The starting design is a nanobody that sits against ribosomal protein L7Ae from Bacillaceae, holding on mainly through its CDR2 and CDR3 loops. All structures and binding outcomes here are computed predictions, not measurements.

Target sequence: MGKYLNLIGLAYRARKVSLGEDSILQDIRSRKATLVLIANDASGNTRKRLTDKCNSYDIPYRIVGSRQELSHALGKEDRVAVSVKDEGFAKKLMQLIND

Starting nanobody: QVQLQESGGGLVQAGGSLRLSCAASGGTFSRYNMAWFRQAPGKAREFAAGIQRSFDITDYEDSVKGRFTISRDNAKNTMYLQMNSLKPEDTAVYYCAADGAKNLRFAENEDEFPYWGKGTQVTVSS

Predicted starting complex, target first:
Amino acid sequence: MGKYLNLIGLAYRARKVSLGEDSILQDIRSRKATLVLIANDASGNTRKRLTDKCNSYDIPYRIVGSRQELSHALGKEDRVAVSVKDEGFAKKLMQLIND
Amino acid sequence: QVQLQESGGGLVQAGGSLRLSCAASGGTFSRYNMAWFRQAPGKAREFAAGIQRSFDITDYEDSVKGRFTISRDNAKNTMYLQMNSLKPEDTAVYYCAADGAKNLRFAENEDEFPYWGKGTQVTVSS
Repeated sequence: MGKYLNLIGLAYRARKVSLGEDSILQDIRSRKATLVLIANDASGNTRKRLTDKCNSYDIPYRIVGSRQELSHALGKEDRVAVSVKDEGFAKKLMQLIND
Repeated sequence: QVQLQESGGGLVQAGGSLRLSCAASGGTFSRYNMAWFRQAPGKAREFAAGIQRSFDITDYEDSVKGRFTISRDNAKNTMYLQMNSLKPEDTAVYYCAADGAKNLRFAENEDEFPYWGKGTQVTVSS
């Protein structure tokens, strides 16, 4: 498991992430999202909806990992994306992803 | 549209240091991925250093790692390139470039950057 996936799990337990497309879209619209992570194997429609909204509201995003990896890190099923709501976690996540 | 202007170039002896500046106007500076490219005489323009929007994650071309440091001051709408331990092969025109993409993968190809400064000459003498 990549180090960034462990950090996603920690951010979730710290209540610094939102899961589910509706909650993520709301975080984007309210600009509570500091970073949106989207699985590489998310459907084309889901990826387009999320990235379009990120672009419209000036929210940075990264397409990384897989649905399986993301779901496992969160202890959940069928998770294709996550909204990170904390700049510290978001910065560390990007450092780990870019490494 | 963001407009970019470089400064700080000049002549310096090998082993010396320079700090380049790139001032931005016409946009919110913190919303851009920024980069320095350089073009040595007779060569293609190449990526030297980049800094991503939002979290200031940096990346460097291998030949400048450890010697060059990219940074930015969003309050002043200015990006910097601190160049230490300069070598004659660092002689080039240095360009700053900007890209408004929200996808935070590093862009190292010049055609991914729509906005460019006019360049500043750095000459390193032996």

In CDR2, Phe55 nestles among the target's Leu35, Pro60, Ala90, Lys91 and Met94, while Gln52 and Ile57 reach target Asn98. In CDR3, Lys102 and Leu104 pair their backbones with that of target Tyr61. The nanobody's Arg31, Arg53 and Lys102 all form salt bridges with target Asp58.

The first trial mutates the nanobody with p.Phe55Ile and p.Asn103Met: predicted binding deteriorates sharply versus the start, our working design. Phe55 had filled a largely nonpolar patch and Asn103 had leaned on target Tyr61, but the variant has no reliable placement. Losing the aromatic ring may matter, though either mutation could be responsible.

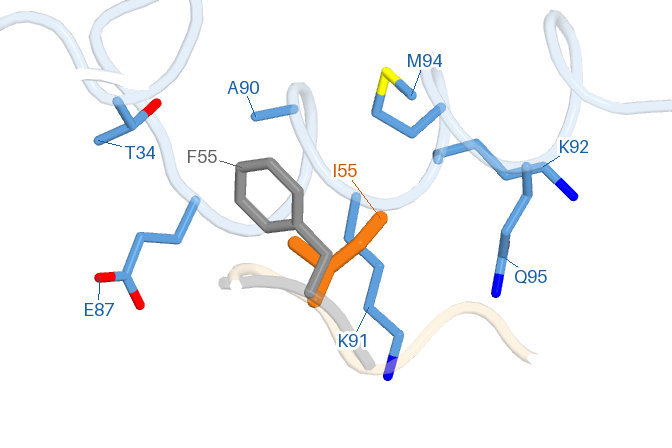
Here p.Phe55Ile is overlaid on the earlier pose near target Ala90, Lys91 and Met94, with the old side chain gray, the new one orange and target residues blue. Here and below, any dashes link polar atoms that lie close in one sampled model; some don't hold up in repeat predictions, and the text doesn't count them.

The expected effect of p.Ile57Val with p.Asn103Val on affinity is strongly detrimental. Ile57 had rested against target Gln95 and Asn98, and Asn103 against target Tyr61. With no dependable new pose, the cause stays open.

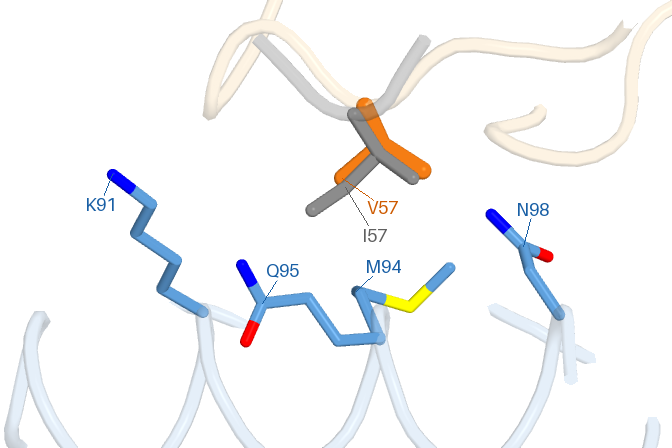
The p.Ile57Val site, with target Gln95 and Asn98.

After p.Arg31Leu and p.Ile57Val, the nanobody is predicted to bind far more loosely. Its position becomes uncertain. Leucine cannot keep Arg31's salt bridge to target Asp58, which may contribute.

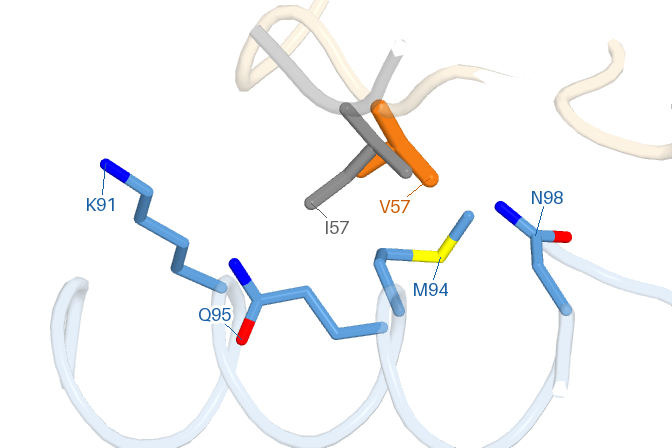
A view of p.Ile57Val among target Lys91, Met94 and Gln95.

The variant with p.Gln52Arg, p.Arg53Ser, p.Lys102Gly and p.Arg105Asn, modelled with the target, is seemingly a much weaker binder. No clear pose emerges. Removing the charges that Arg53 and Lys102 offered target Asp58 is one plausible cause among several.

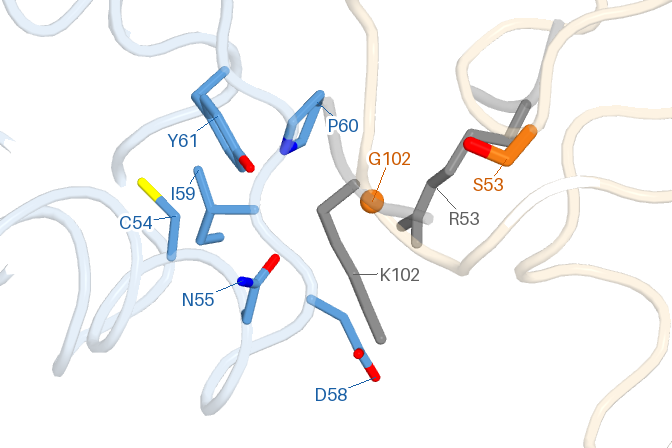
Mutations p.Lys102Gly and p.Arg53Ser, near target Asp58 and Tyr61.

Next, p.Lys102Leu: predicted binding improves over the working design. Leucine gives up the salt bridge to target Asp58 but still lies against that residue, keeps the backbone bond to target Tyr61, and trades contact with target Ile59 for Asn55 and Pro60. Nonpolar packing apparently outweighs charge here, even though the nanobody's Arg31 packing and Gln52 hydrogen bond lapse. The mutation is kept.

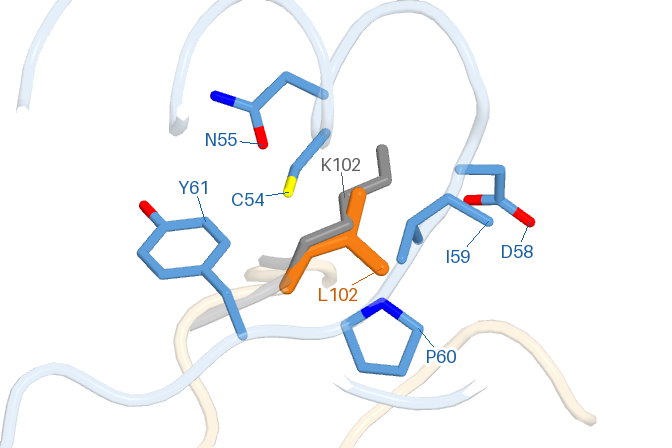
A close-up of p.Lys102Leu with target Asn55, Asp58, Pro60 and Tyr61.

The computed effect of p.Ile57Ser, p.Leu102Ser, p.Asn103Val and p.Leu104Ala on affinity is severely detrimental. The variant cannot be placed with confidence. Shrinking side chains that covered the target's Gln95, Pro60 and Met94 probably removes too much nonpolar surface.

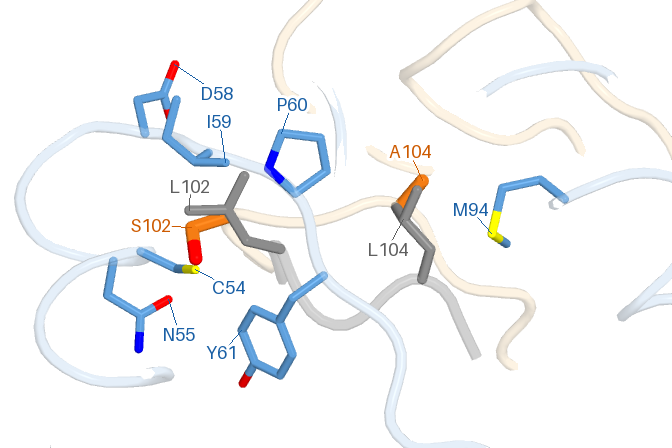
Mutations p.Leu102Ser and p.Leu104Ala, overlaid on the earlier pose by target Pro60, Tyr61 and Met94.

After p.Phe55Leu and p.Asn103Asp, binding is expected to be much looser. Without a trustworthy pose we can only infer why: leucine may not fill the space beside target Met94 as Phe55's flat ring does.

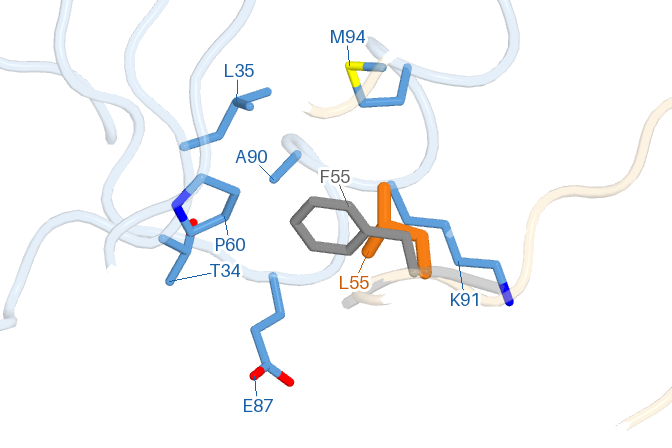
An overlay of p.Phe55Leu on the earlier pose, among target Leu35, Pro60 and Met94.

Modelled in the complex, the p.Ser54Glu variant looks like a far weaker binder. Serine only grazed target Pro60, yet glutamate leaves no settled pose. Perhaps this spot cannot accommodate a longer, charged side chain.

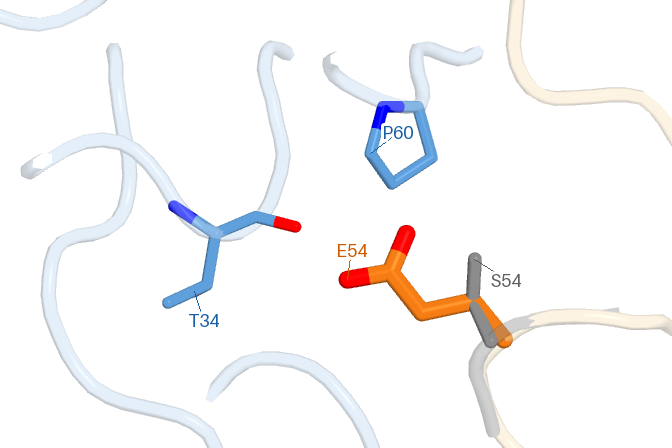
An overlay of p.Ser54Glu on the earlier pose, beside target Thr34 and Pro60.

Now p.Leu102Met with p.Phe106Trp: predicted binding falls far below the working design's. Methionine keeps the backbone bond to target Tyr61 but loses target Pro60, and tryptophan fails to hold Phe106's contact with target Asn98. The nanobody's Arg53 salt bridge and Arg105 packing also go, so the damage seems distributed.

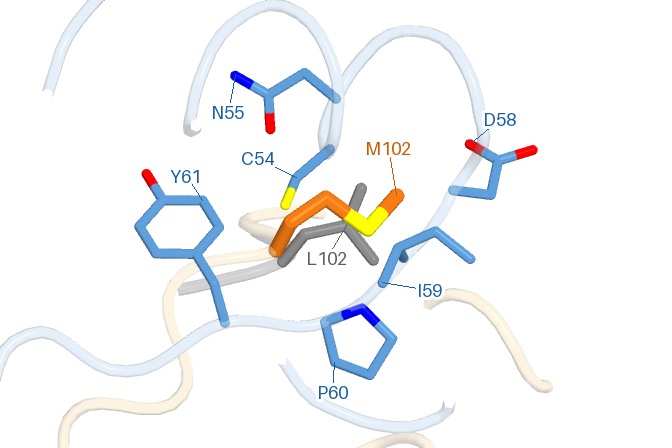
The p.Leu102Met site, with target Asn55, Asp58, Pro60 and Tyr61.

For p.Arg105Tyr, the predicted effect on affinity is heavily detrimental. Arginine had lain against target Arg62, and tyrosine yields no convincing pose. Removing a like charge might sound helpful, and the contacts do not explain the loss.

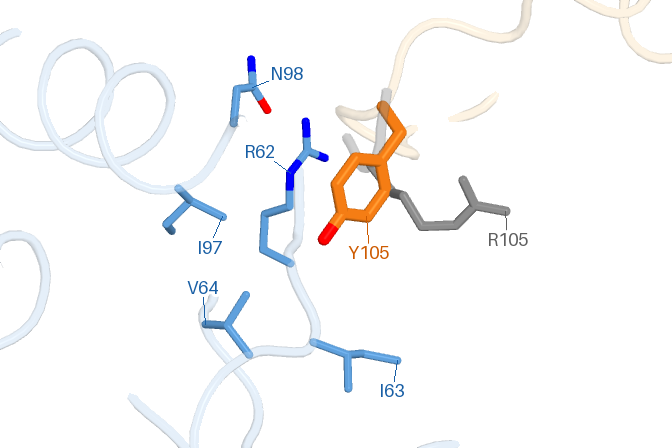
A view of p.Arg105Tyr near target Arg62, Val64 and Ile97.

After p.Ile57Val and p.Ala107Lys, the nanobody is predicted to bind tighter. Valine retains contact with target Lys91 and Gln95 and adds Met94, while Lys107 makes no lasting contact. CDR2 seems to resettle: Gln52 reaches target Arg62 and Met94, and Ser54 meets target Pro60 as Phe55 and Leu104 leave it. Both mutations carry forward. Neither earns sole credit, especially as Val57 also appeared in two losing pairs.

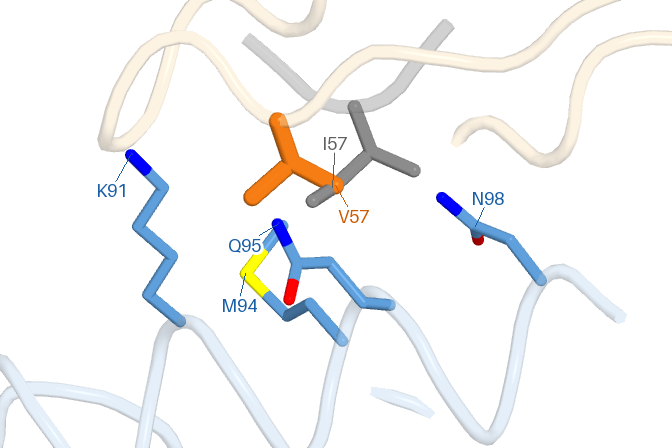
Mutation p.Ile57Val, beside target Lys91, Met94 and Gln95.

The modelled variant with p.Gln52Asn, p.Ala101Arg, p.Asn103Asp and p.Asp111Gly is seemingly a stronger binder. The shorter Asn52 loses the hydrogen bond to target Arg62, Asp103 stays against target Tyr61, and positions 101 and 111 remain without steady contacts. The nanobody's Arg105 gains packing on target Arg62, while its Leu102 loses the backbone bond to target Tyr61. These shifts offer no clear explanation, but all four mutations join the working design.

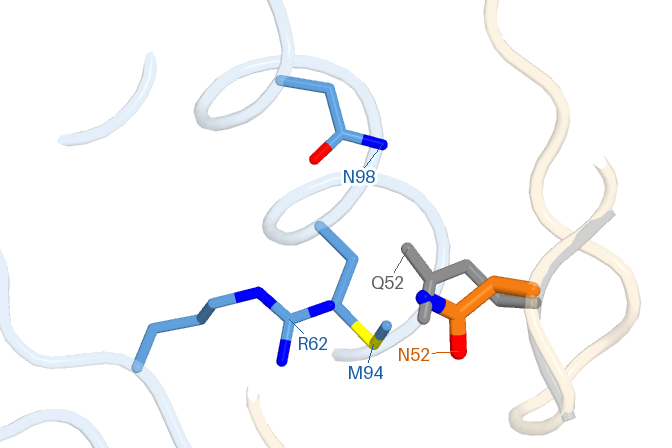
A close-up of p.Gln52Asn with target Arg62, Met94 and Asn98.

Then p.Arg53Glu: computed binding deteriorates steeply. Arginine had formed a salt bridge with target Asp58, and the variant has no reliable pose. Placing one acid opposite another probably turns attraction into repulsion.

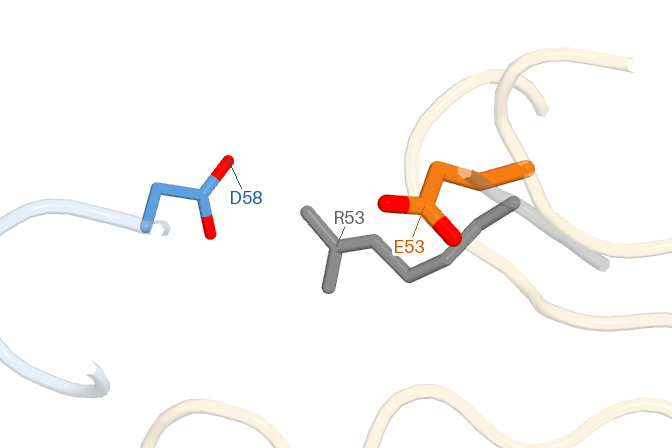
An overlay of p.Arg53Glu on the earlier pose, with target Asp58.

From p.Asp59Tyr, essentially no effect on affinity is expected. Aspartate only brushed target Asn98, whereas tyrosine rests on it and forms a hydrogen bond. Contacts at the nanobody's Ser54, Phe55 and Leu102 reshuffle, perhaps offsetting the gain. The mutation is not kept.

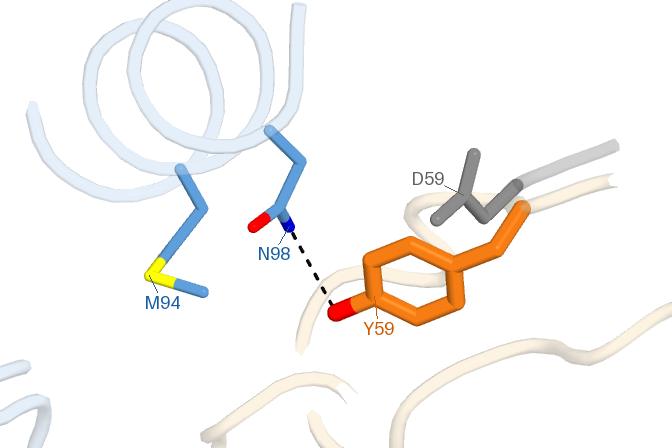
The p.Asp59Tyr site, with target Met94 and Asn98.

After p.Leu102Lys, the nanobody is predicted to bind much more loosely. Lysine restores the salt bridge to target Asp58 and the backbone bond to target Tyr61, but abandons target Ile59 and Pro60, and some CDR2 packing slips. This again suggests that leucine's fit is worth more than the charge pair.

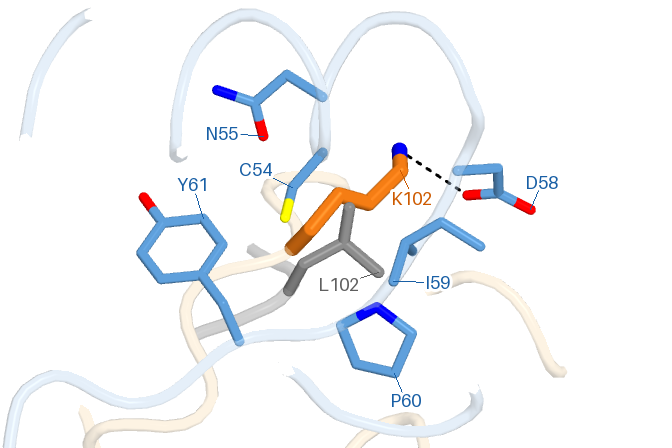
A view of p.Leu102Lys with target Asp58, Ile59, Pro60 and Tyr61.

Modelled with the target, the variant carrying p.Val57Leu, p.Asp59Arg, p.Leu102Trp and p.Asp103Ile appears a far weaker binder. No firm placement is found. Bulkier residues may crowd the surfaces around target Met94 and Tyr61, but their effects cannot be separated.

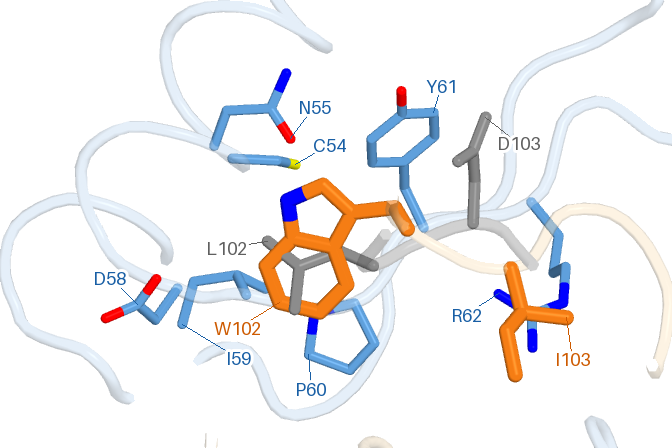
Mutations p.Leu102Trp and p.Asp103Ile, near target Pro60, Tyr61 and Arg62.

With p.Arg31Gly, p.Phe55Lys, p.Leu102Ile and p.Asp103Ala, predicted binding drops greatly versus the working design. The pose is unresolved. A charge where Phe55 met target Ala90 and Met94 could be costly, as could altered packing along target Tyr61.

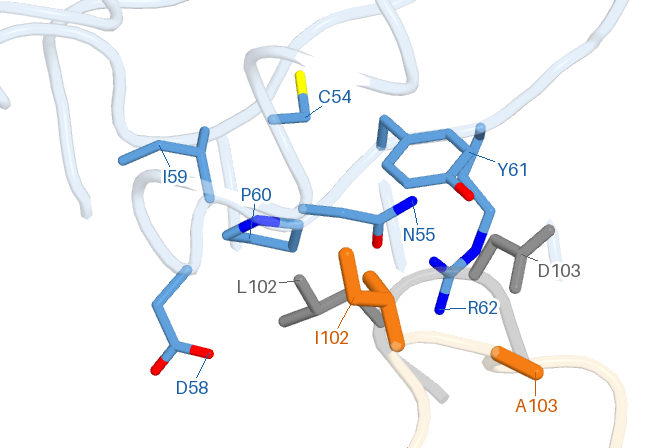
Mutations p.Leu102Ile and p.Asp103Ala, overlaid on the earlier pose by target Asp58, Pro60 and Tyr61.

The expected effect of p.Asp103Glu on affinity is detrimental. Both acids touch target Tyr61, but the nanobody's Ser54 loses target Met94 and its Phe55 loses target Thr34 and Glu87, while other contacts form. Since charge is unchanged, the extra length may nudge the nanobody into a poorer fit.

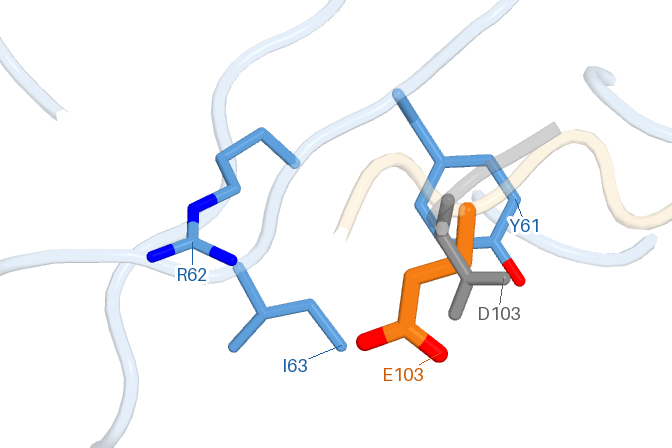
A close-up of p.Asp103Glu with target Tyr61, Arg62 and Ile63.

After p.Arg31His, p.Asn52Ala, p.Ser54Gly and p.Phe55His, binding is predicted to be far looser. Ser54 and Phe55 had both pressed against target Met94, and the variant finds no assured pose. Glycine's missing side chain and histidine's more polar ring plausibly erode that packing.

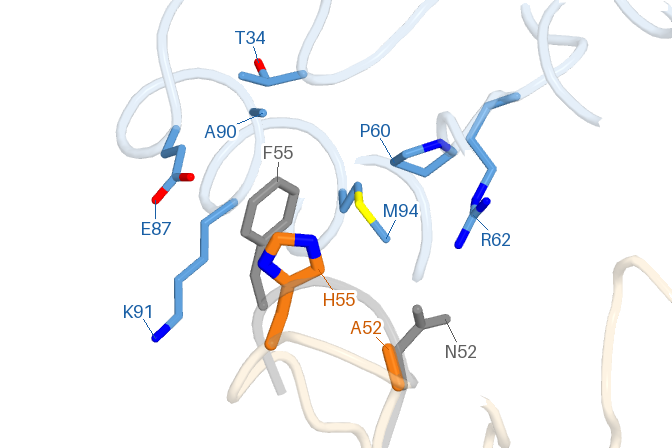
Mutations p.Phe55His and p.Asn52Ala, overlaid on the earlier pose near target Arg62, Ala90 and Met94.

The best design overall is therefore the one from the twelfth trial, carrying p.Gln52Asn, p.Ile57Val, p.Ala101Arg, p.Lys102Leu, p.Asn103Asp, p.Ala107Lys and p.Asp111Gly. It is predicted to bind far better than the start, with a confidently modelled interface.

Final nanobody: QVQLQESGGGLVQAGGSLRLSCAASGGTFSRYNMAWFRQAPGKAREFAAGINRSFDVTDYEDSVKGRFTISRDNAKNTMYLQMNSLKPEDTAVYYCAADGRLDLRFKENEGEFPYWGKGTQVTVSS

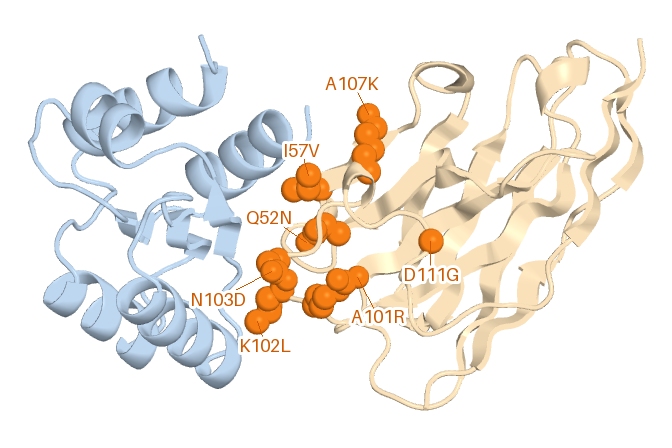
The whole final complex, with the target pale blue, the nanobody pale orange and side chains that differ from the start as orange spheres.

So what does this target want? In CDR3, the predictions favor leucine at 102, covering the target's Asn55 and Asp58 through Tyr61. They prefer aspartate to glutamate at 103, and arginine to tyrosine at 105, while the backbones of Leu102 and Leu104 hydrogen-bond to target Arg62. In CDR2, they favor positively charged Arg53 opposite target Asp58, a small Ser54 beside target Pro60, and nonpolar Phe55 and Val57 around target Met94. The case for those last two is less direct, since neither position was changed alone.

The predictions argue against glutamate at nanobody positions 53, 54 and 103, against lysine at 102 and, more tentatively, against replacing Phe55. An added salt bridge or hydrogen bond is no guarantee of progress: the favored design pairs Arg53 with the target's Asp58 and relies largely on close-fitting nonpolar side chains for the rest.